Interviewer: The target is a DUF6973 domain-containing protein: MNLFAVLKRVDFKNILKIIGIGLSRPHFIWPTIKATKDCISISTKNYGKLHHKNGRANAFRHAFWNYLIAKRCFKWQENEEVVLAWAKKVTDWHEDSFPNKKLPEAMDLHNNEVGRFIFEQNREKSEQEVIALLKQMTLESIKIDDSSTLTEYKNQMVHIL

The starting minibinder is: MSEEEDVAFLVLMALILLFYLFRVAKRSKHNKKPVKPPRPEIRDIAEFLQELLEEFDEEEDDR

Computed backbone of the complex, before any changes:
């Protein structure tokens, strides 16, 4: 696949948005790239291709992704609020740019928020310790049928399959 | 999140970083102070893109 074919998958408006986001904090771009690649690799190692579906493994990937972006970016700017805002901007952009049904989208945004909460509560722990924590939370993930119940499960992972 | 969505995101972020680094290199002929942590070199980003696209092509060949 060439670069042009990849770029055609994203609407021009969303390309402009991510350019703006990236240039606002260019020192966060590389650690975000590395965190994303490692998140995919670690999710695949633990859950195979299941993390691409809407089940428990997808909850792991979204939470871990947000955690790892914040953790890796913290080394470039040791400011919790800044790295959490960055993680939110990037992962919100991803949800906005790749259309999905309403319930899966709400689920993904919720699990993204869980990952940012986990960074706040476990900043001093190693990445390995947090992977173990997130794997346990994945086992305890709550099945939902409706996005209106998400407020009942603040800081808990959720899934629909 | 599909593999194609992941690749698109990573490619976009890498291209934005390349643009930034070329712009900084042009301006920083007069700035010698290293940053902490050090920026990746353009070579590092190019190698990342090559490996990413090779991995994606291997997945397509399995279809």
């Amino acid at each position: 696949m060439n670069l042009f074919a990849v770029l055609k998958r994203v609407d021009f408006k969303n390309i402009l948005k991510i350019i703006g986001i990236g240039l606002s904090r260019p020192h966060f771009i590389w650690p975000t790239i590395k965190a994303t690649k490692d998140c995919i690799s670690i999710s695949t190692k633990n859950y195979g291709k299941l993390h691409h579906k809407n089940g428990r493994a997808n909850a792991f990937r979204h939470a871990f992704w947000n955690y790892l972006i914040a953790k890796r970016c913290f080394k470039w700017q040791e400011n919790e609020e800044v790295v959490l805002a960055w993680a939110k901007k990037v992962t919100d952009w991803h949800e906005d740019s790749f259309p999905n049904k309403k319930l899966p989208e709400a689920m993904d945004l919720h699990n993204n928020e869980v990952g940012r909460f986990i960074f706040e509560q476990n900043r001093e722990k190693s990445e390995q310790e947090v992977i173990a924590l997130l794997k346990q939370m994945t086992l305890e993930s709550i099945k939902i049928d409706d996005s209106s119940t998400l407020t009942e499960y603040k800081n808990q992972m959720v899934h629909i399959l | 999140m599909s593999e194609e969505e992941d690749v698109a995101f990573l490619v976009l972020m890498a291209l934005i970083l390349l643009f930034y680094l070329f712009r900084v290199a042009k301006r920083s002929k007069h700035n010698k102070k290293p940053v902490k942590p050090p920026r990746p070199e353009i070579r590092d980003i190019a190698e990342f893109l090559q490996e990413l696209l090779e991995e994606f092509d291997e997945e397509e060949d399995d279809r």

All structures and binding outcomes here are computed, not measured.

Which way does predicted affinity move with the binder changes E3I/A8S/F9Y?

Designer: Sharply downward, so the starting design remains the template, our best so far. Binder Phe9 sits among target Thr36, Trp65, Val90, Trp93 and His94, and tyrosine loses Val90. Its hydroxyl may suit this largely hydrophobic pocket poorly, though the other changes could contribute.

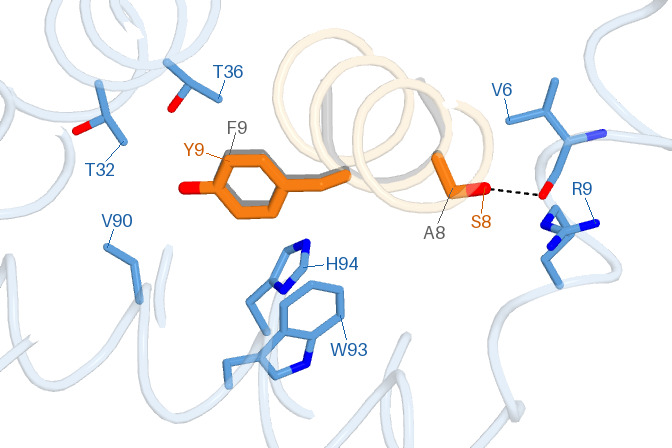
F9Y and A8S near target Arg9, Val90 and Trp93, with old side chains gray, new ones orange and target residues blue. Each close-up shows one of several predicted models, with close polar atoms joined by dashes; a bond that most other predictions lack is treated as absent in the text.

Interviewer: Is binding preserved in the I45L/F48D/E55M variant?

Designer: No, predicted binding is reduced. Binder Asp48 forms salt bridges with target Lys34 and Lys37 but gives up phenylalanine's packing against Ile33, while E55M removes a bridge to Lys37. The new charge pairs may not repay the lost hydrophobic cover.

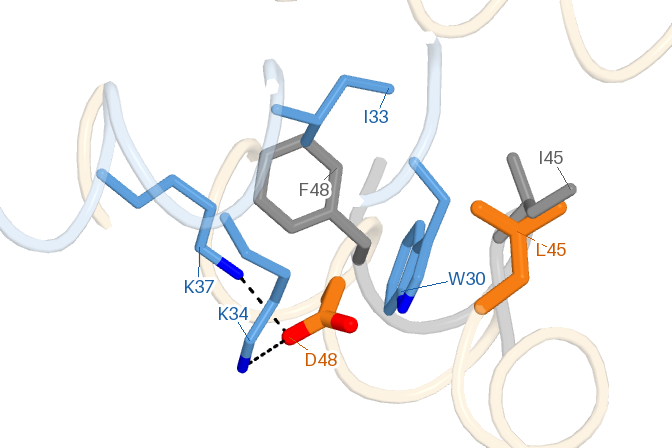
F48D and I45L beside target Trp30, Ile33, Lys34 and Lys37.

Interviewer: How would you characterise I16L/Y20W/F56W?

Designer: Predicted binding is about unchanged, so the template stays. Binder Leu16 loses target Ile18, binder Trp20 adds target Leu23, and position 56 still meets target Met1. The larger rings bring no evident net gain.

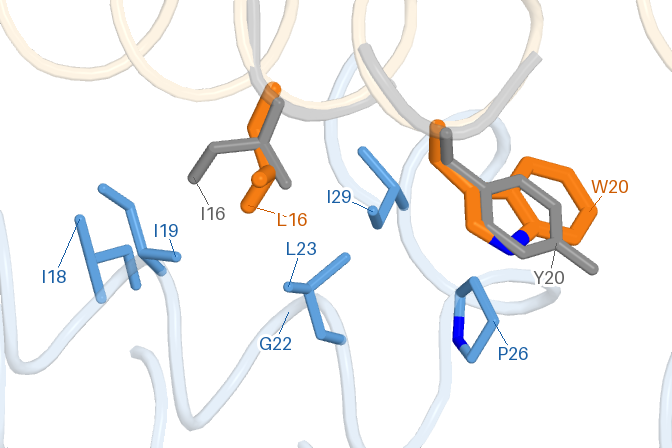
I16L and Y20W near target Ile18, Leu23 and Pro26.

Interviewer: Is binding worse or better with E4D/A8T/F56Y/D57Y?

Designer: Better, by prediction, and this becomes the template. Binder Thr8 keeps alanine's contact with target Phe98 and adds Val6. Binder Thr8 and Tyr56 both hydrogen-bond to target Arg9, which loses its salt bridge to position 4. The new hydroxyls may help, but no change is isolated.

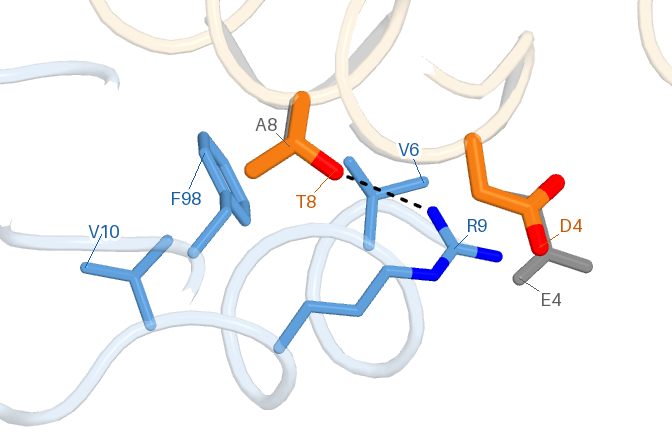
A8T and E4D near target Val6, Arg9 and Phe98.

Interviewer: Does E3D/L10F/L12E improve on that template?

Designer: No, it is a large predicted step backward, and the binder cannot be placed reliably. Binder Leu12 normally nestles against target Leu7, Ile15 and Trp93, where burying a charge is probably costly. Phenylalanine at 10 might also crowd target Ile33 and Thr36.

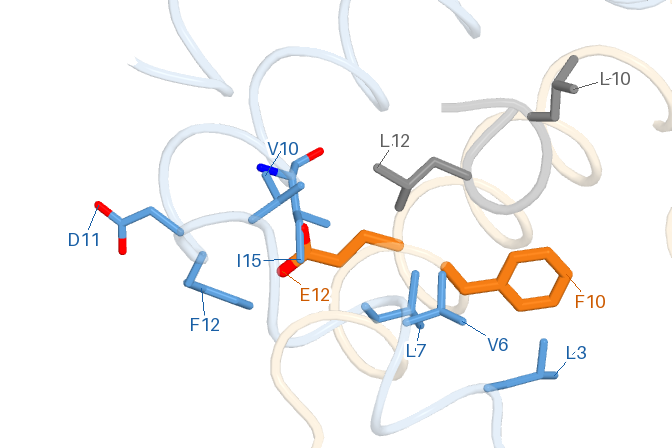
L12E and L10F laid onto the template's pose, near target Leu7, Val10 and Ile15.

Interviewer: Where does affinity go with F19G/P37G/Q50K?

Designer: It is predicted to stay about level, and the template stands. Binder Gly19 gives up target Leu23, and Gly37 retains little of proline's contact with target Lys75 and Trp76. Those contacts appear dispensable.

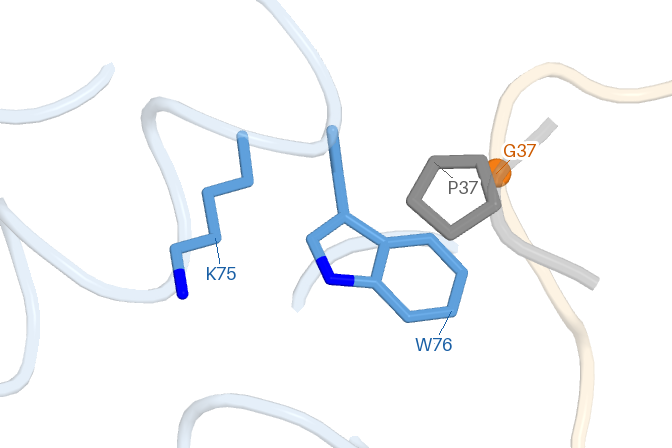
P37G beside target Lys75 and Trp76.

Interviewer: Does binding hold up with I16S/Y20V/Y57F?

Designer: No, it is predicted to weaken. Binder Ile16 fills a patch formed by target Ile18, Ile19, Gly22, Leu23 and Ile29, which small, polar serine only grazes. That is a plausible cause, although binder Val20 also loses target Leu23.

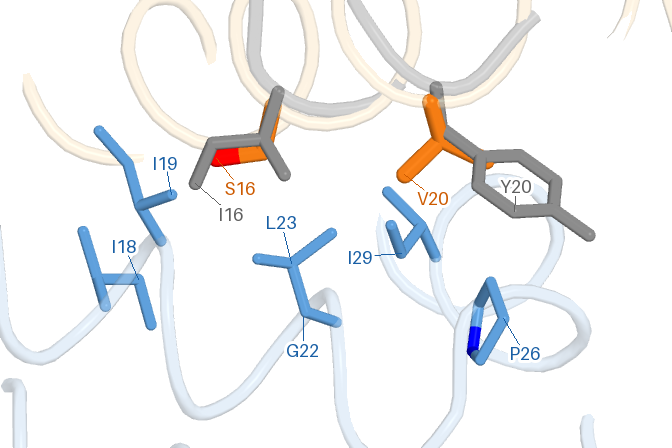
I16S and Y20V near target Ile19, Leu23, Pro26 and Ile29.

Interviewer: What is the outcome of D6I/A14T/I16F/P40K?

Designer: Severely impaired binding is predicted. D6I removes a salt bridge to target Arg61, I16F loses target Ile18, and P40K lets go of target Trp30. Any of these losses could matter.

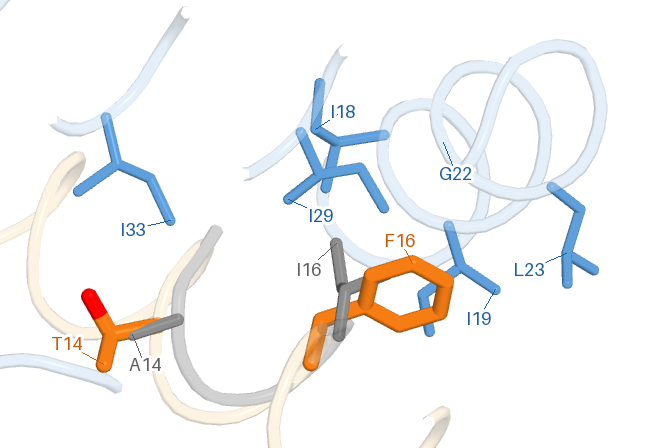
I16F and A14T near target Ile18, Ile29 and Ile33.

Interviewer: Is E3L/A14S/L15F better or worse?

Designer: Neither, by prediction, so it is not kept. Binder positions 3 and 14 hardly reach the target before or after, and position 15 trades target Leu7 for Leu3, one hydrophobic partner for another.

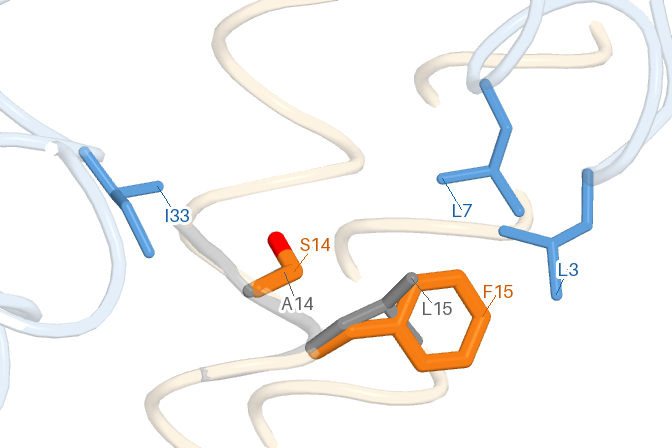
L15F and A14S near target Leu3, Leu7 and Ile33.

Interviewer: Is I16L/P37L/P38N/Y56R an advance on the template?

Designer: No, modelled binding falls back. The binder loop leaves target Lys75 and Trp76, and position 56 loses its hydrogen bond to target Arg9. I16L again loses target Ile18, but also appears in a neutral variant, so Y56R or a loop loosened by removing two prolines may matter more.

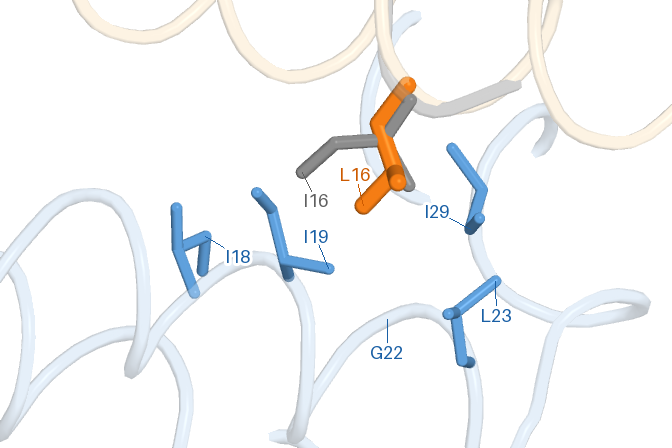
I16L among target Ile18, Ile19, Leu23 and Ile29.

Interviewer: In which direction does E3R/D6K/E55D move affinity?

Designer: Steeply downward in the prediction, with no dependable bound arrangement. In the template, binder Asp6 pairs with target Arg61, and binder Glu55 with target Lys37. Lysine at 6 probably turns attraction into repulsion, and the shorter acid at 55 may reach less well.

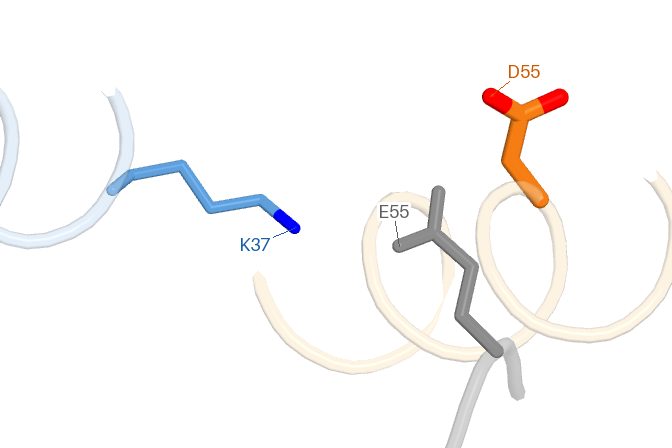
E55D laid onto the template's pose, beside target Lys37.

Interviewer: Does V7I/L12N/A14H preserve binding?

Designer: No, expected binding is greatly reduced. Binder Asn12 only brushes target Leu7, Ile15 and Trp93, where leucine fits closely, though binder His14 gains packing against target Ile33. Together with the L12E variant, this suggests that position 12 needs a hydrophobic side chain.

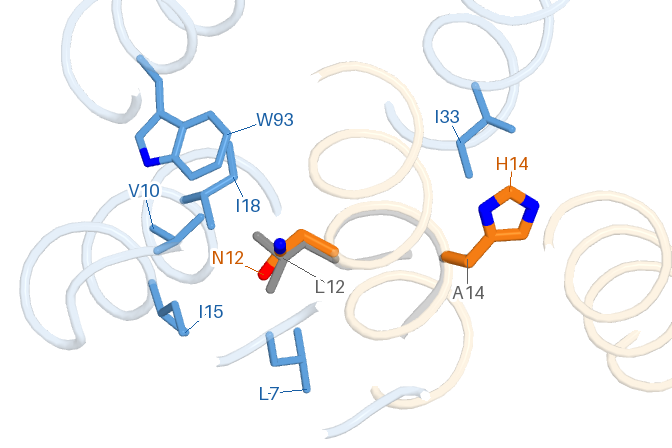
L12N and A14H near target Leu7, Ile15, Ile33 and Trp93.

Interviewer: How does E5A/T8D/L53D fare?

Designer: Predicted binding is impaired. Binder Asp8 gains a salt bridge to target Arg9, but L53D loses target Leu3, and binder Met1 loses contacts with target His52, Arg61 and His62. Again, a new charge pair seems not to offset lost packing.

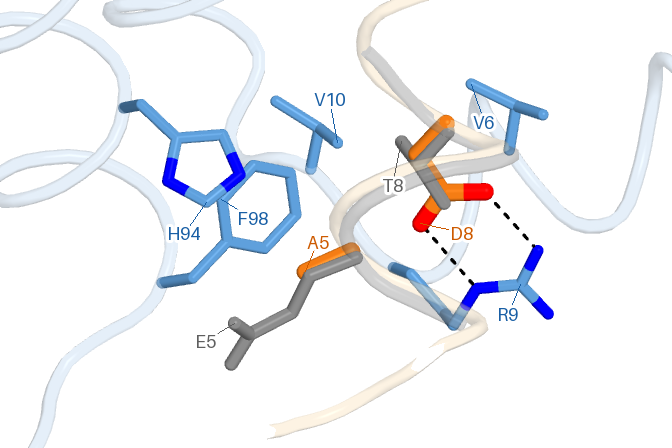
T8D and E5A near target Val6, Arg9 and Phe98.

Interviewer: Does binding get worse or better with E5D/V11T/I45V?

Designer: It is predicted to get better, making this the template. Binder Asp5, Thr11 and Val45 keep their predecessors' partners, target Phe98, Val6 and Trp30 respectively. The contacts do not explain the gain.

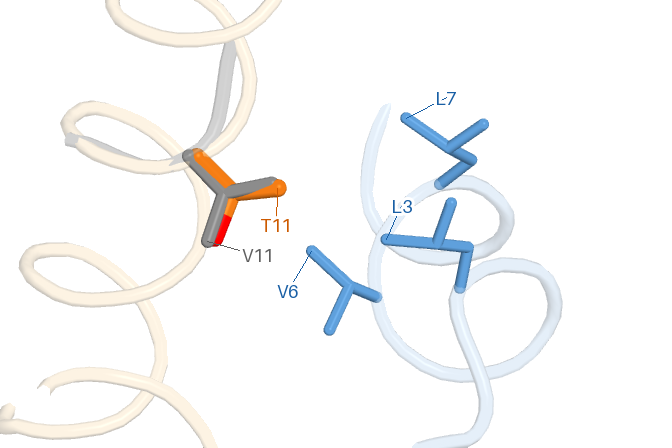
V11T near target Leu3, Val6 and Leu7.

Interviewer: Is F9T/P37W/Y57L an improvement over this template?

Designer: No, it is a major predicted setback. Binder Thr9 keeps only target Trp93 from phenylalanine's pocket, probably leaving a cavity. Binder Trp37 also shifts to target His27, and Y57L removes a hydrogen bond to the backbone of target Asn2.

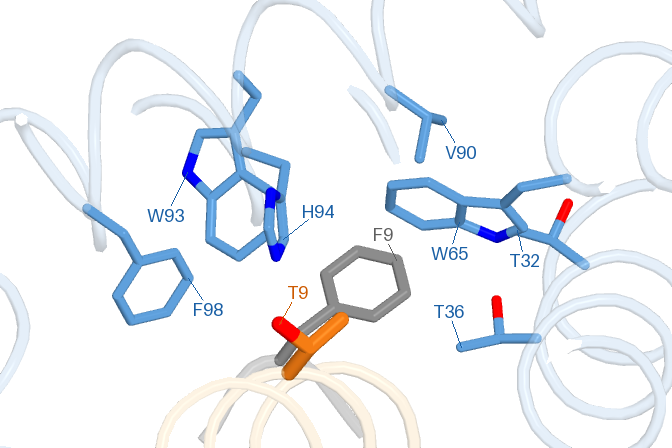
F9T among target Thr36, Trp65, Val90, Trp93 and His94.

Interviewer: Which way does affinity shift with I16F/K36R/P38R/F48Y?

Designer: Far downward, as computed. Binder Tyr48 keeps phenylalanine's partners and the arginines make little or no contact, while Phe16 loses target Ile18. Both I16F variants fare badly, suggesting the ring fits poorly, but these small contact differences hardly explain such a drop.

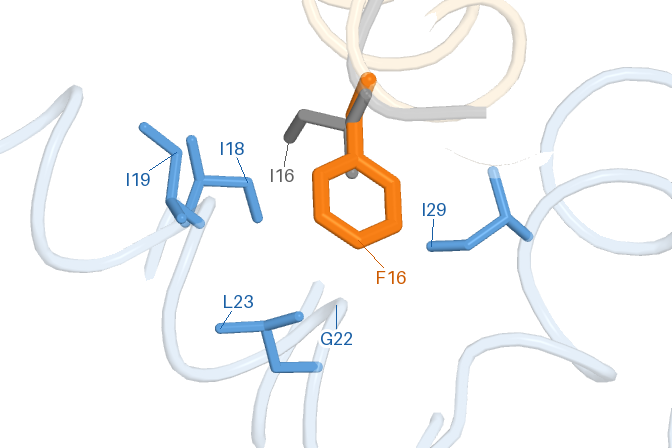
I16F among target Ile18, Gly22, Leu23 and Ile29.

Interviewer: Is binding retained with P38K/R39K/Y56S?

Designer: No, it is predicted to decline. Binder Ser56 gains hydrogen bonds to target Met1, but binder Leu12 loses target Leu7 and Ile15, and binder Tyr57 loses its bond to target Asn2. The new grip may come at the expense of central packing.

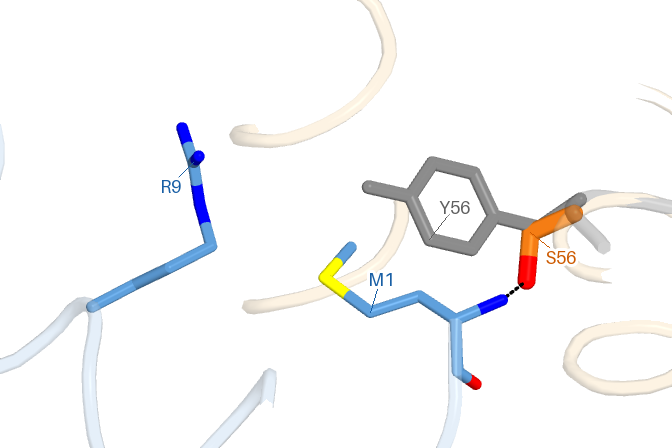
Y56S near target Met1 and Arg9.

Interviewer: Which design comes out best overall?

Designer: The one carrying E4D/A8T/F56Y/D57Y and E5D/V11T/I45V, with a confidently modelled interface and better predicted binding than the start: MSEDDDVTFLTLMALILLFYLFRVAKRSKHNKKPVKPPRPEIRDVAEFLQELLEEYYEEEDDR

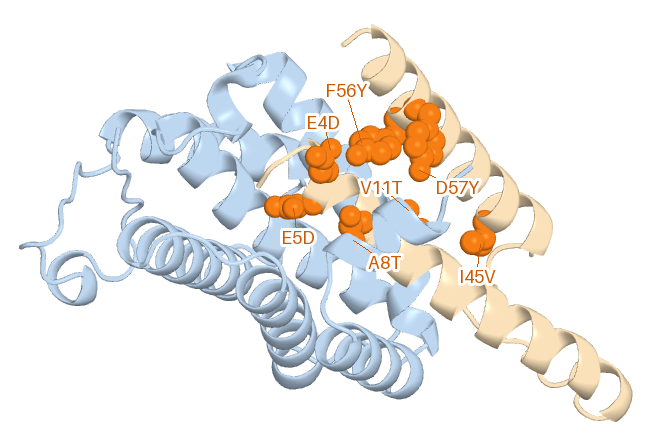
The final complex, with the target pale blue, the binder pale orange and side chains that differ from the start as orange spheres.

Interviewer: What does this target want from a binder?

Designer: The predictions favor a closely fitted hydrophobic face on the binder's first helix. That means Phe9 in the pocket by target Trp65 and Trp93, Leu12 against target Leu7 and Ile15, and an aliphatic side chain such as Ile16 beside target Gly22. Binder Leu10, Met13 and Leu17 extend this face, and Phe48 on the second helix covers target Trp30 and Ile33.

Around that core, they favor keeping an acid at binder position 6 opposite target Arg61. The gains come with grouped changes at the rim, including threonines at 8 and 11 and tyrosines at 56 and 57, while positions 15 and 19 seem tolerant.

Because the changes come in groups, each preference is an inference. Still, the predictions argue against tyrosine or threonine at 9, polar residues at 12, serine or phenylalanine at 16, and trading hydrophobic packing for extra salt bridges.